Q: What is the target?

A: It is a GNAT family acetyltransferase from Eubacteriales, possibly just one domain of the protein.

Q: Here is the target sequence: MNNRKSFYDVSSFYNKKAILKCSFKGMRYQVQGVSKEDDEKVLQADVWPEPFCYEKTPLDFHTVKEFEYSEDGLDKVYGWICEQYEARKDEWDFALKNPLDKAKQMGLM

And here is the starting design, a 76-residue minibinder: QSFKEKAVLLLAEATRHSGSMSKEEKKAKVKDIIRELREIAGGKFSEEDKKAMIELAELMGDSEMVELFKEALKNQ

Folding the sequences together gives this model.
């Protein structure tokens, strides 16, 4: 997996409304702060397979989880994304090596 | 290896790294991809080939690369 430092910090990155967008060996992932009701914010983590971007990949292929909007929550985001990679390695490897087949599974090719 | 299969592979690889690329790096990458795909297309792109490249670039989601493809393909 990419290291924890590549997820930055809430204070220096997510508070500035930046969105982390990365890839690792066929798994793509995105992390952003999302405002919920009134004053509540969460960190939203989303993983999906290659080859297409977040917006063009059908929802059925996304796995999404919300975490506390805090530095501790960001540590848990990192751990969860590492778990998603390790638990689903064959899925990610298939997407990396077979992007046309994956695109057909998504109904986009 | 078919034209579309190679195009998806090249574009996915380029987009995987595009977040760390300058505009000039993206421009160079687009030129390299076009050169490889032109060889597969037999030296000349059909309008269908150009449309397919742009559509695939749009699915990859880097809008700057999409515009660079559109510009580069005007003269192909």

Where does it sit?

A: Its first and third helices cover a largely hydrophobic patch, including the target's Pro51, Phe52, Pro99, Leu100, Leu108 and Met109. The target's charged Arg28, Glu50, Lys56 and Lys104 lie alongside. All structures and binding effects here are computed, not measured. Each trial is compared with the parent, the best design so far.

Q: Suppose V8W and E58M were present. Would this become a poorer binder?

A: Yes, a far poorer one is predicted. The binder's Val8, in helix 1, packs against the target's Pro51, Pro99 and Met109, while its Glu58, in helix 3, grazes the target's Lys56. The variant has no reliable placement. Tryptophan may be too bulky, but the substitutions come together.

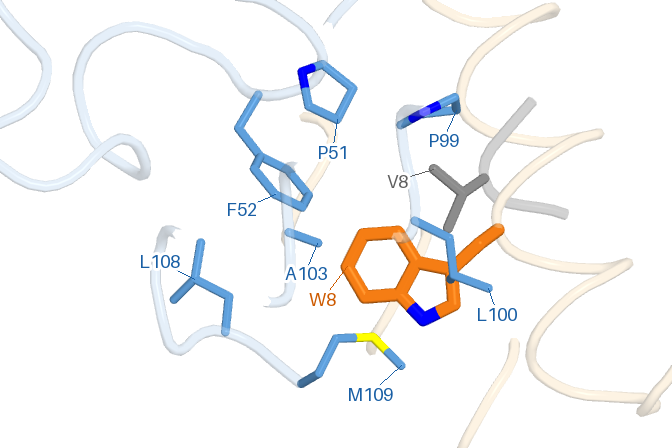
V8W near the target's Pro51, Pro99 and Met109, with the old side chain gray, the new one orange and target residues blue. Dashes in these pictures mark polar contacts in a single prediction; a bond that most other predictions lack is treated as absent in the text.

Q: So if I introduce E58M alone, does binding go down?

A: No, predicted binding holds steady, and the parent stays. Methionine only brushes the target's Lys56, as glutamate does. That points to Trp8 as the earlier problem.

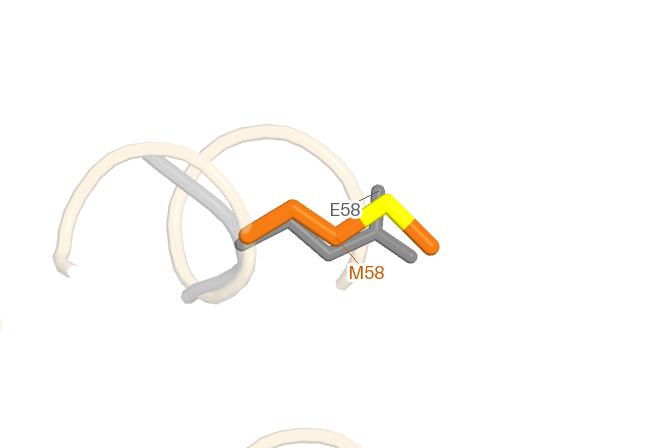
E58M, with no target residue close enough to draw.

Q: Would M53I likely compromise the binder's hold?

A: Unlikely; the hold is predicted to tighten, and this becomes the parent. Neither side chain at this helix 3 position touches the target consistently, so contacts don't explain the gain.

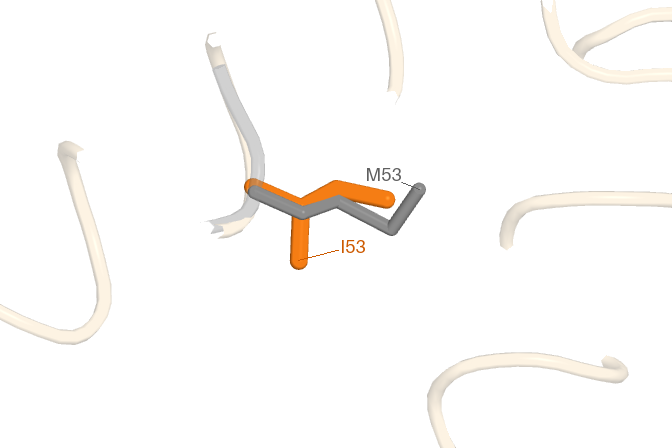
M53I, with no target residue in drawing range.

Q: How does binding shift, if at all, with L59M?

A: It shifts upward in the prediction, so Met59 is kept. Like leucine, this helix 3 residue packs against the target's Phe52 and Lys56 and forms a backbone hydrogen bond with Cys53. It also reaches the target's Leu108, plausibly because methionine is longer and more flexible. Helix 1 contacts rearrange too, with the binder's Val8 and Leu9 meeting the target's Leu100.

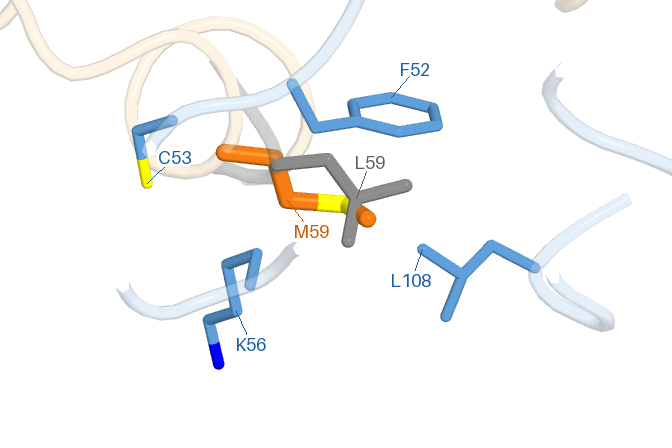
L59M beside the target's Phe52, Cys53, Lys56 and Leu108.

Q: I need a binder at least as good as the parent. Does E5D with M60I clear that bar?

A: No, it is predicted to fall far short. Binder position 5, in helix 1, still lies against the target's Leu100. Position 60, in helix 3, keeps the target's Phe52 and its hydrogen bond to Arg28. These unchanged contacts explain little, and neither substitution can be singled out.

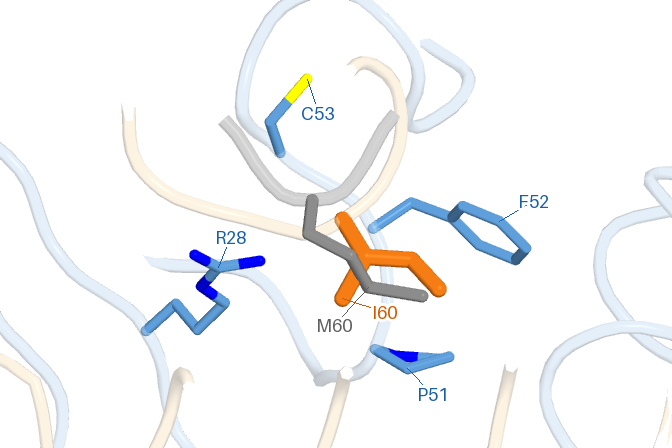
M60I beside the target's Arg28, Pro51, Phe52 and Cys53.

Q: After E5L and A12V, how well does it bind?

A: Probably far less well. In helix 1, Val12 packs against the target's Pro51, which alanine only skims, and Leu5 still touches the target's Leu100. However, the binder's Val8 and Leu9 lose Leu100, and its Arg16 loses the target's Leu96. Removing the charge at position 5 may matter, but this pair cannot show that.

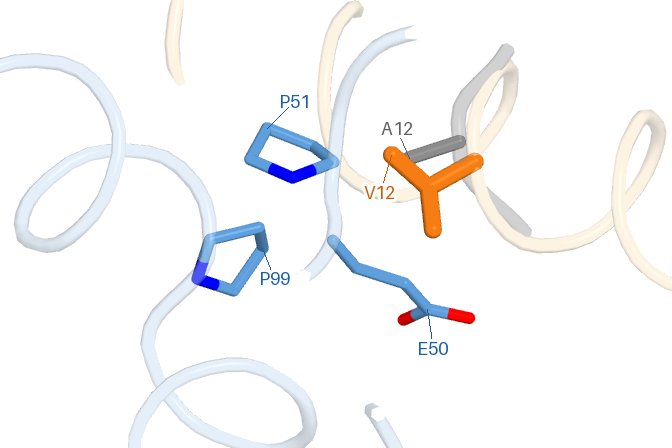
A12V near the target's Glu50, Pro51 and Pro99.

Q: Suppose D62N were present. Would the binder be poorer?

A: Yes, it is predicted to be poorer. This binder loop position has no lasting target contact either way. Elsewhere, the binder gains packing on the target's Pro51 and Pro99 while its Leu9 loses Leu100, leaving the cause unclear.

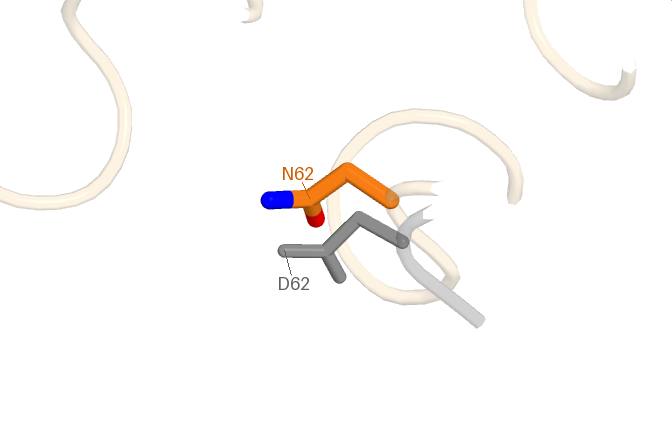
D62N, with no target residue near enough to show.

Q: If I introduce V8L and A12V, does binding go down?

A: No, predicted binding goes up, and both are carried forward. The binder's Leu8 keeps the target's Leu100 and Met109 and adds Phe52. Its Val12 packs against the target's Pro51 and Pro99, and its Glu5 gains a salt bridge to the target's Lys104. Modestly larger hydrophobic side chains seem to fill the patch better, though the credit cannot be divided. Val12 fitting here casts suspicion on the earlier E5L.

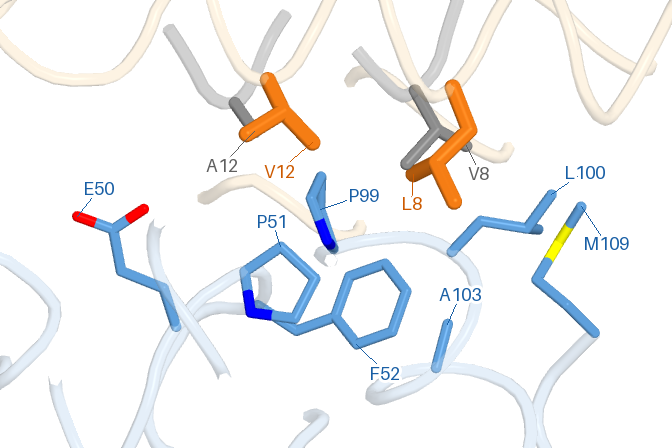
V8L and A12V among the target's Pro51, Phe52, Pro99, Leu100 and Met109.

Q: Would M59V likely compromise the hold?

A: Yes, severely, according to the prediction. Valine keeps the target's Phe52, Lys56 and Cys53 but loses Leu108. It is probably too short, and its branching suits a helix less well.

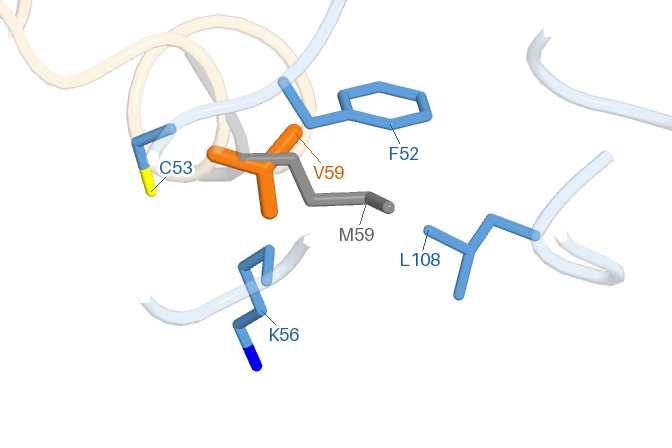
M59V beside the target's Phe52, Cys53, Lys56 and Leu108.

Q: Can you tell me how binding shifts with L11I, E13A, F45L and M60V?

A: The predicted shift is upward, giving a new parent. Binder positions 11 and 13, in helix 1, and 45, in a loop, make no regular target contact before or after. Val60 keeps methionine's contacts with the target's Arg28 and Phe52. The binder's Arg16 gains a hydrogen bond to the backbone of the target's Leu96, which may help, but no single substitution can be credited.

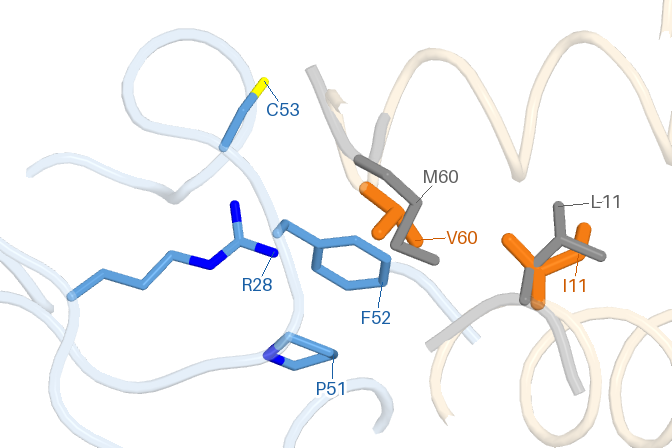
M60V and L11I, shown with the target's Arg28, Pro51, Phe52 and Cys53.

Q: Is L56F with E58L at least as good as the parent?

A: No, it is expected to fall short. In helix 3, Phe56 packs against the target's Met109, which leucine only grazes, and position 58 still just brushes the target's Cys53. Meanwhile the binder's Leu8 loses the target's Leu100, so the added contact may cost a more useful one.

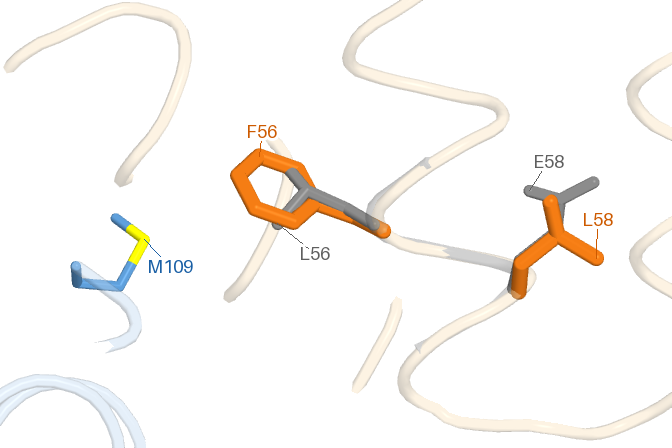
L56F and E58L, shown with the target's Met109.

Q: After T15N, L45F, M59K and V60M, how well does it bind?

A: Probably much less well. In helix 1, Asn15 newly grazes the target's Arg28. Binder position 45 stays out of contact, and Met60 keeps valine's partners. Lys59 loses the target's Leu108 and puts a positive charge beside the target's Lys56, making it a plausible but unisolated cause.

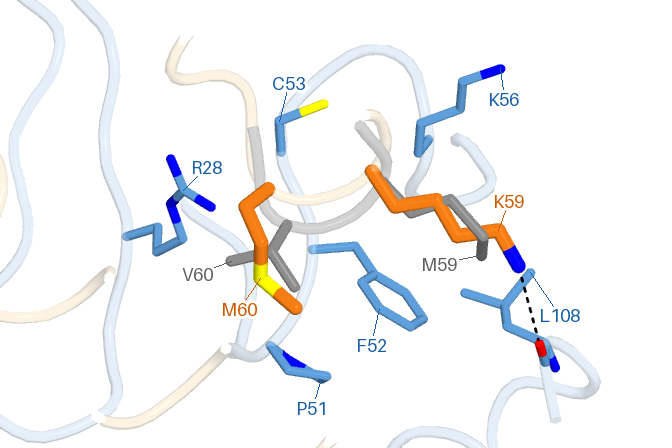
M59K and V60M near the target's Arg28, Phe52, Lys56 and Leu108.

Q: Suppose L9N were present. Would that make a poorer binder?

A: Yes, a much poorer one in the prediction. The binder's Leu9, in helix 1, rests against the target's Leu100, whereas asparagine merely skims Pro99. A small polar side chain probably covers this hydrophobic surface badly.

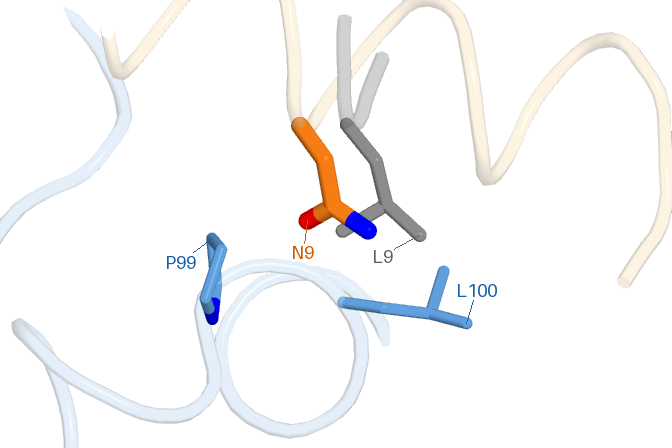
L9N beside the target's Pro99 and Leu100.

Q: If I introduce V12A, K29I, M59K and V60M, does binding go down?

A: Yes, predicted binding drops steeply. Ala12 loses the target's Pro99 and hardly reaches Pro51, while Lys59 again loses the target's Leu108. Met60 adds the target's Pro51, and binder position 29, in helix 2, remains out of contact. Either loss of packing could contribute.

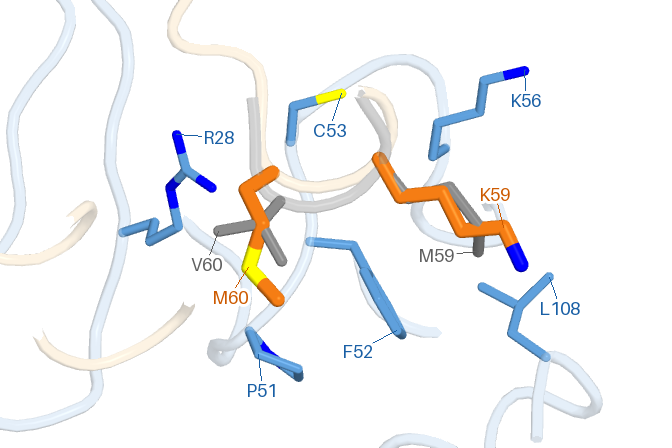
M59K and V60M with the target's Pro51, Phe52, Lys56 and Leu108.

Q: Would E5R likely compromise the hold?

A: Yes, it is predicted to weaken greatly. The binder's Glu5 packs against the target's Leu100 and Met109 and pairs with Lys104. Arginine keeps only Leu100, and its reversed charge may repel the lysine.

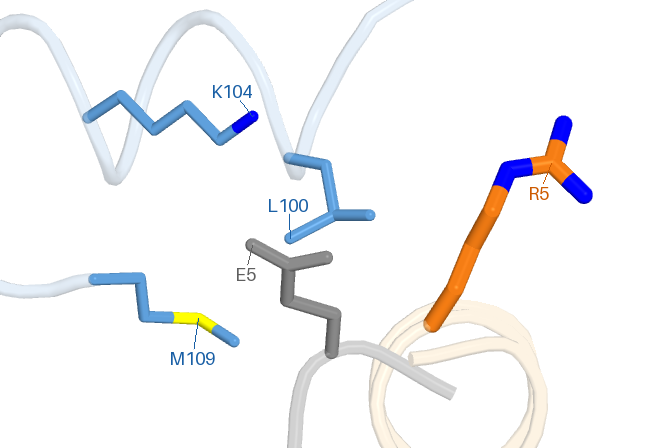
E5R near the target's Leu100, Lys104 and Met109.

Q: How does binding shift with E5W?

A: It shifts far downward in the prediction. Tryptophan also keeps only the target's Leu100, and the binder's Leu8, Val12 and Val60 each lose packing. Aspartate, leucine, arginine and tryptophan at position 5 all appear in much poorer variants, suggesting that both glutamate's charge and its reach matter.

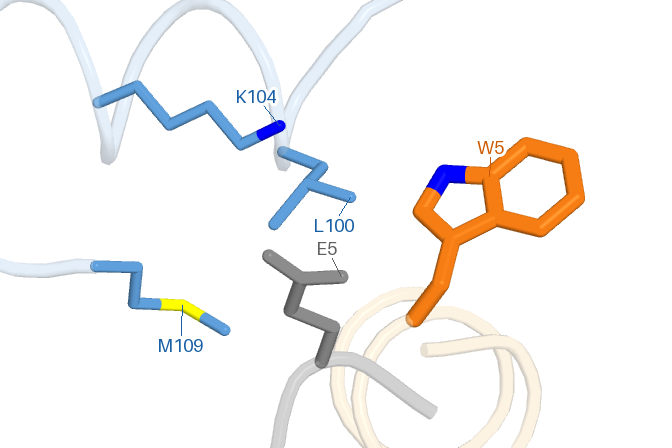
E5W near the target's Leu100, Lys104 and Met109.

Q: Does L8W match or beat the parent?

A: No, it is predicted to fall far short. The binder's Leu8 fits against the target's Phe52, Leu100 and Met109, but tryptophan again leaves no dependable placement. The ring is probably too large for this space.

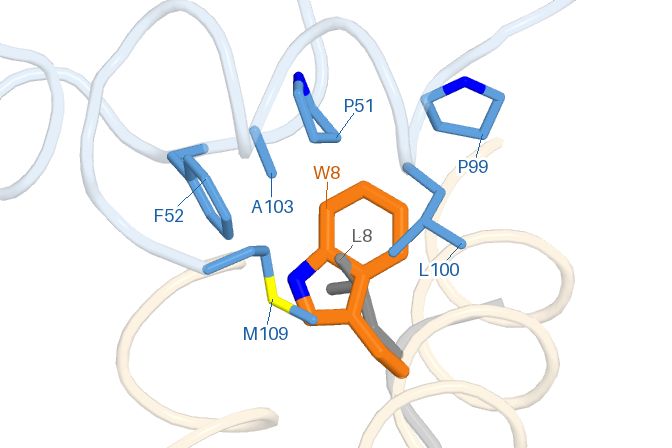
L8W among the target's Pro51, Phe52, Leu100 and Met109.

Q: Which design is best overall?

A: The one carrying V8L, L11I, V12 from A12V, E13A, F45L, M53I, L59M and M60V. It is predicted to bind far better than the start, with a confidently modelled interface.

Its sequence is: QSFKEKALLLIVAATRHSGSMSKEEKKAKVKDIIRELREIAGGKLSEEDKKAIIELAEMVGDSEMVELFKEALKNQ

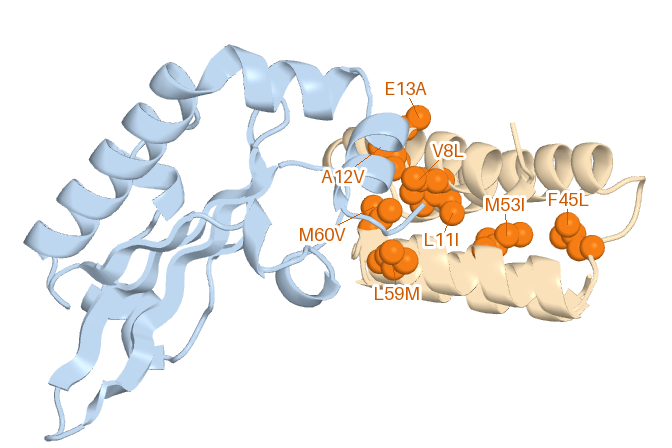
The final complex, with the target pale blue, the binder pale orange and side chains that differ from the start as orange spheres.

Q: What does this target want from a binder?

A: The predictions favor medium-sized hydrophobic side chains flanked by complementary charges. On helix 1, Leu8, Leu9 and Val12 cover the target's Pro51, Phe52, Pro99, Leu100 and Met109. The binder's Glu5 pairs with the target's Lys104, and its Arg16 pairs with the target's Glu50 and hydrogen bonds to Leu96. On helix 3, a long, uncharged Met59 reaches the target's Leu108, while Val60 meets the target's Phe52 and Arg28.

The predictions disfavor replacing the binder's Glu5 or Asp62, tryptophan at position 8, a small polar residue at 9, and valine or probably lysine at 59.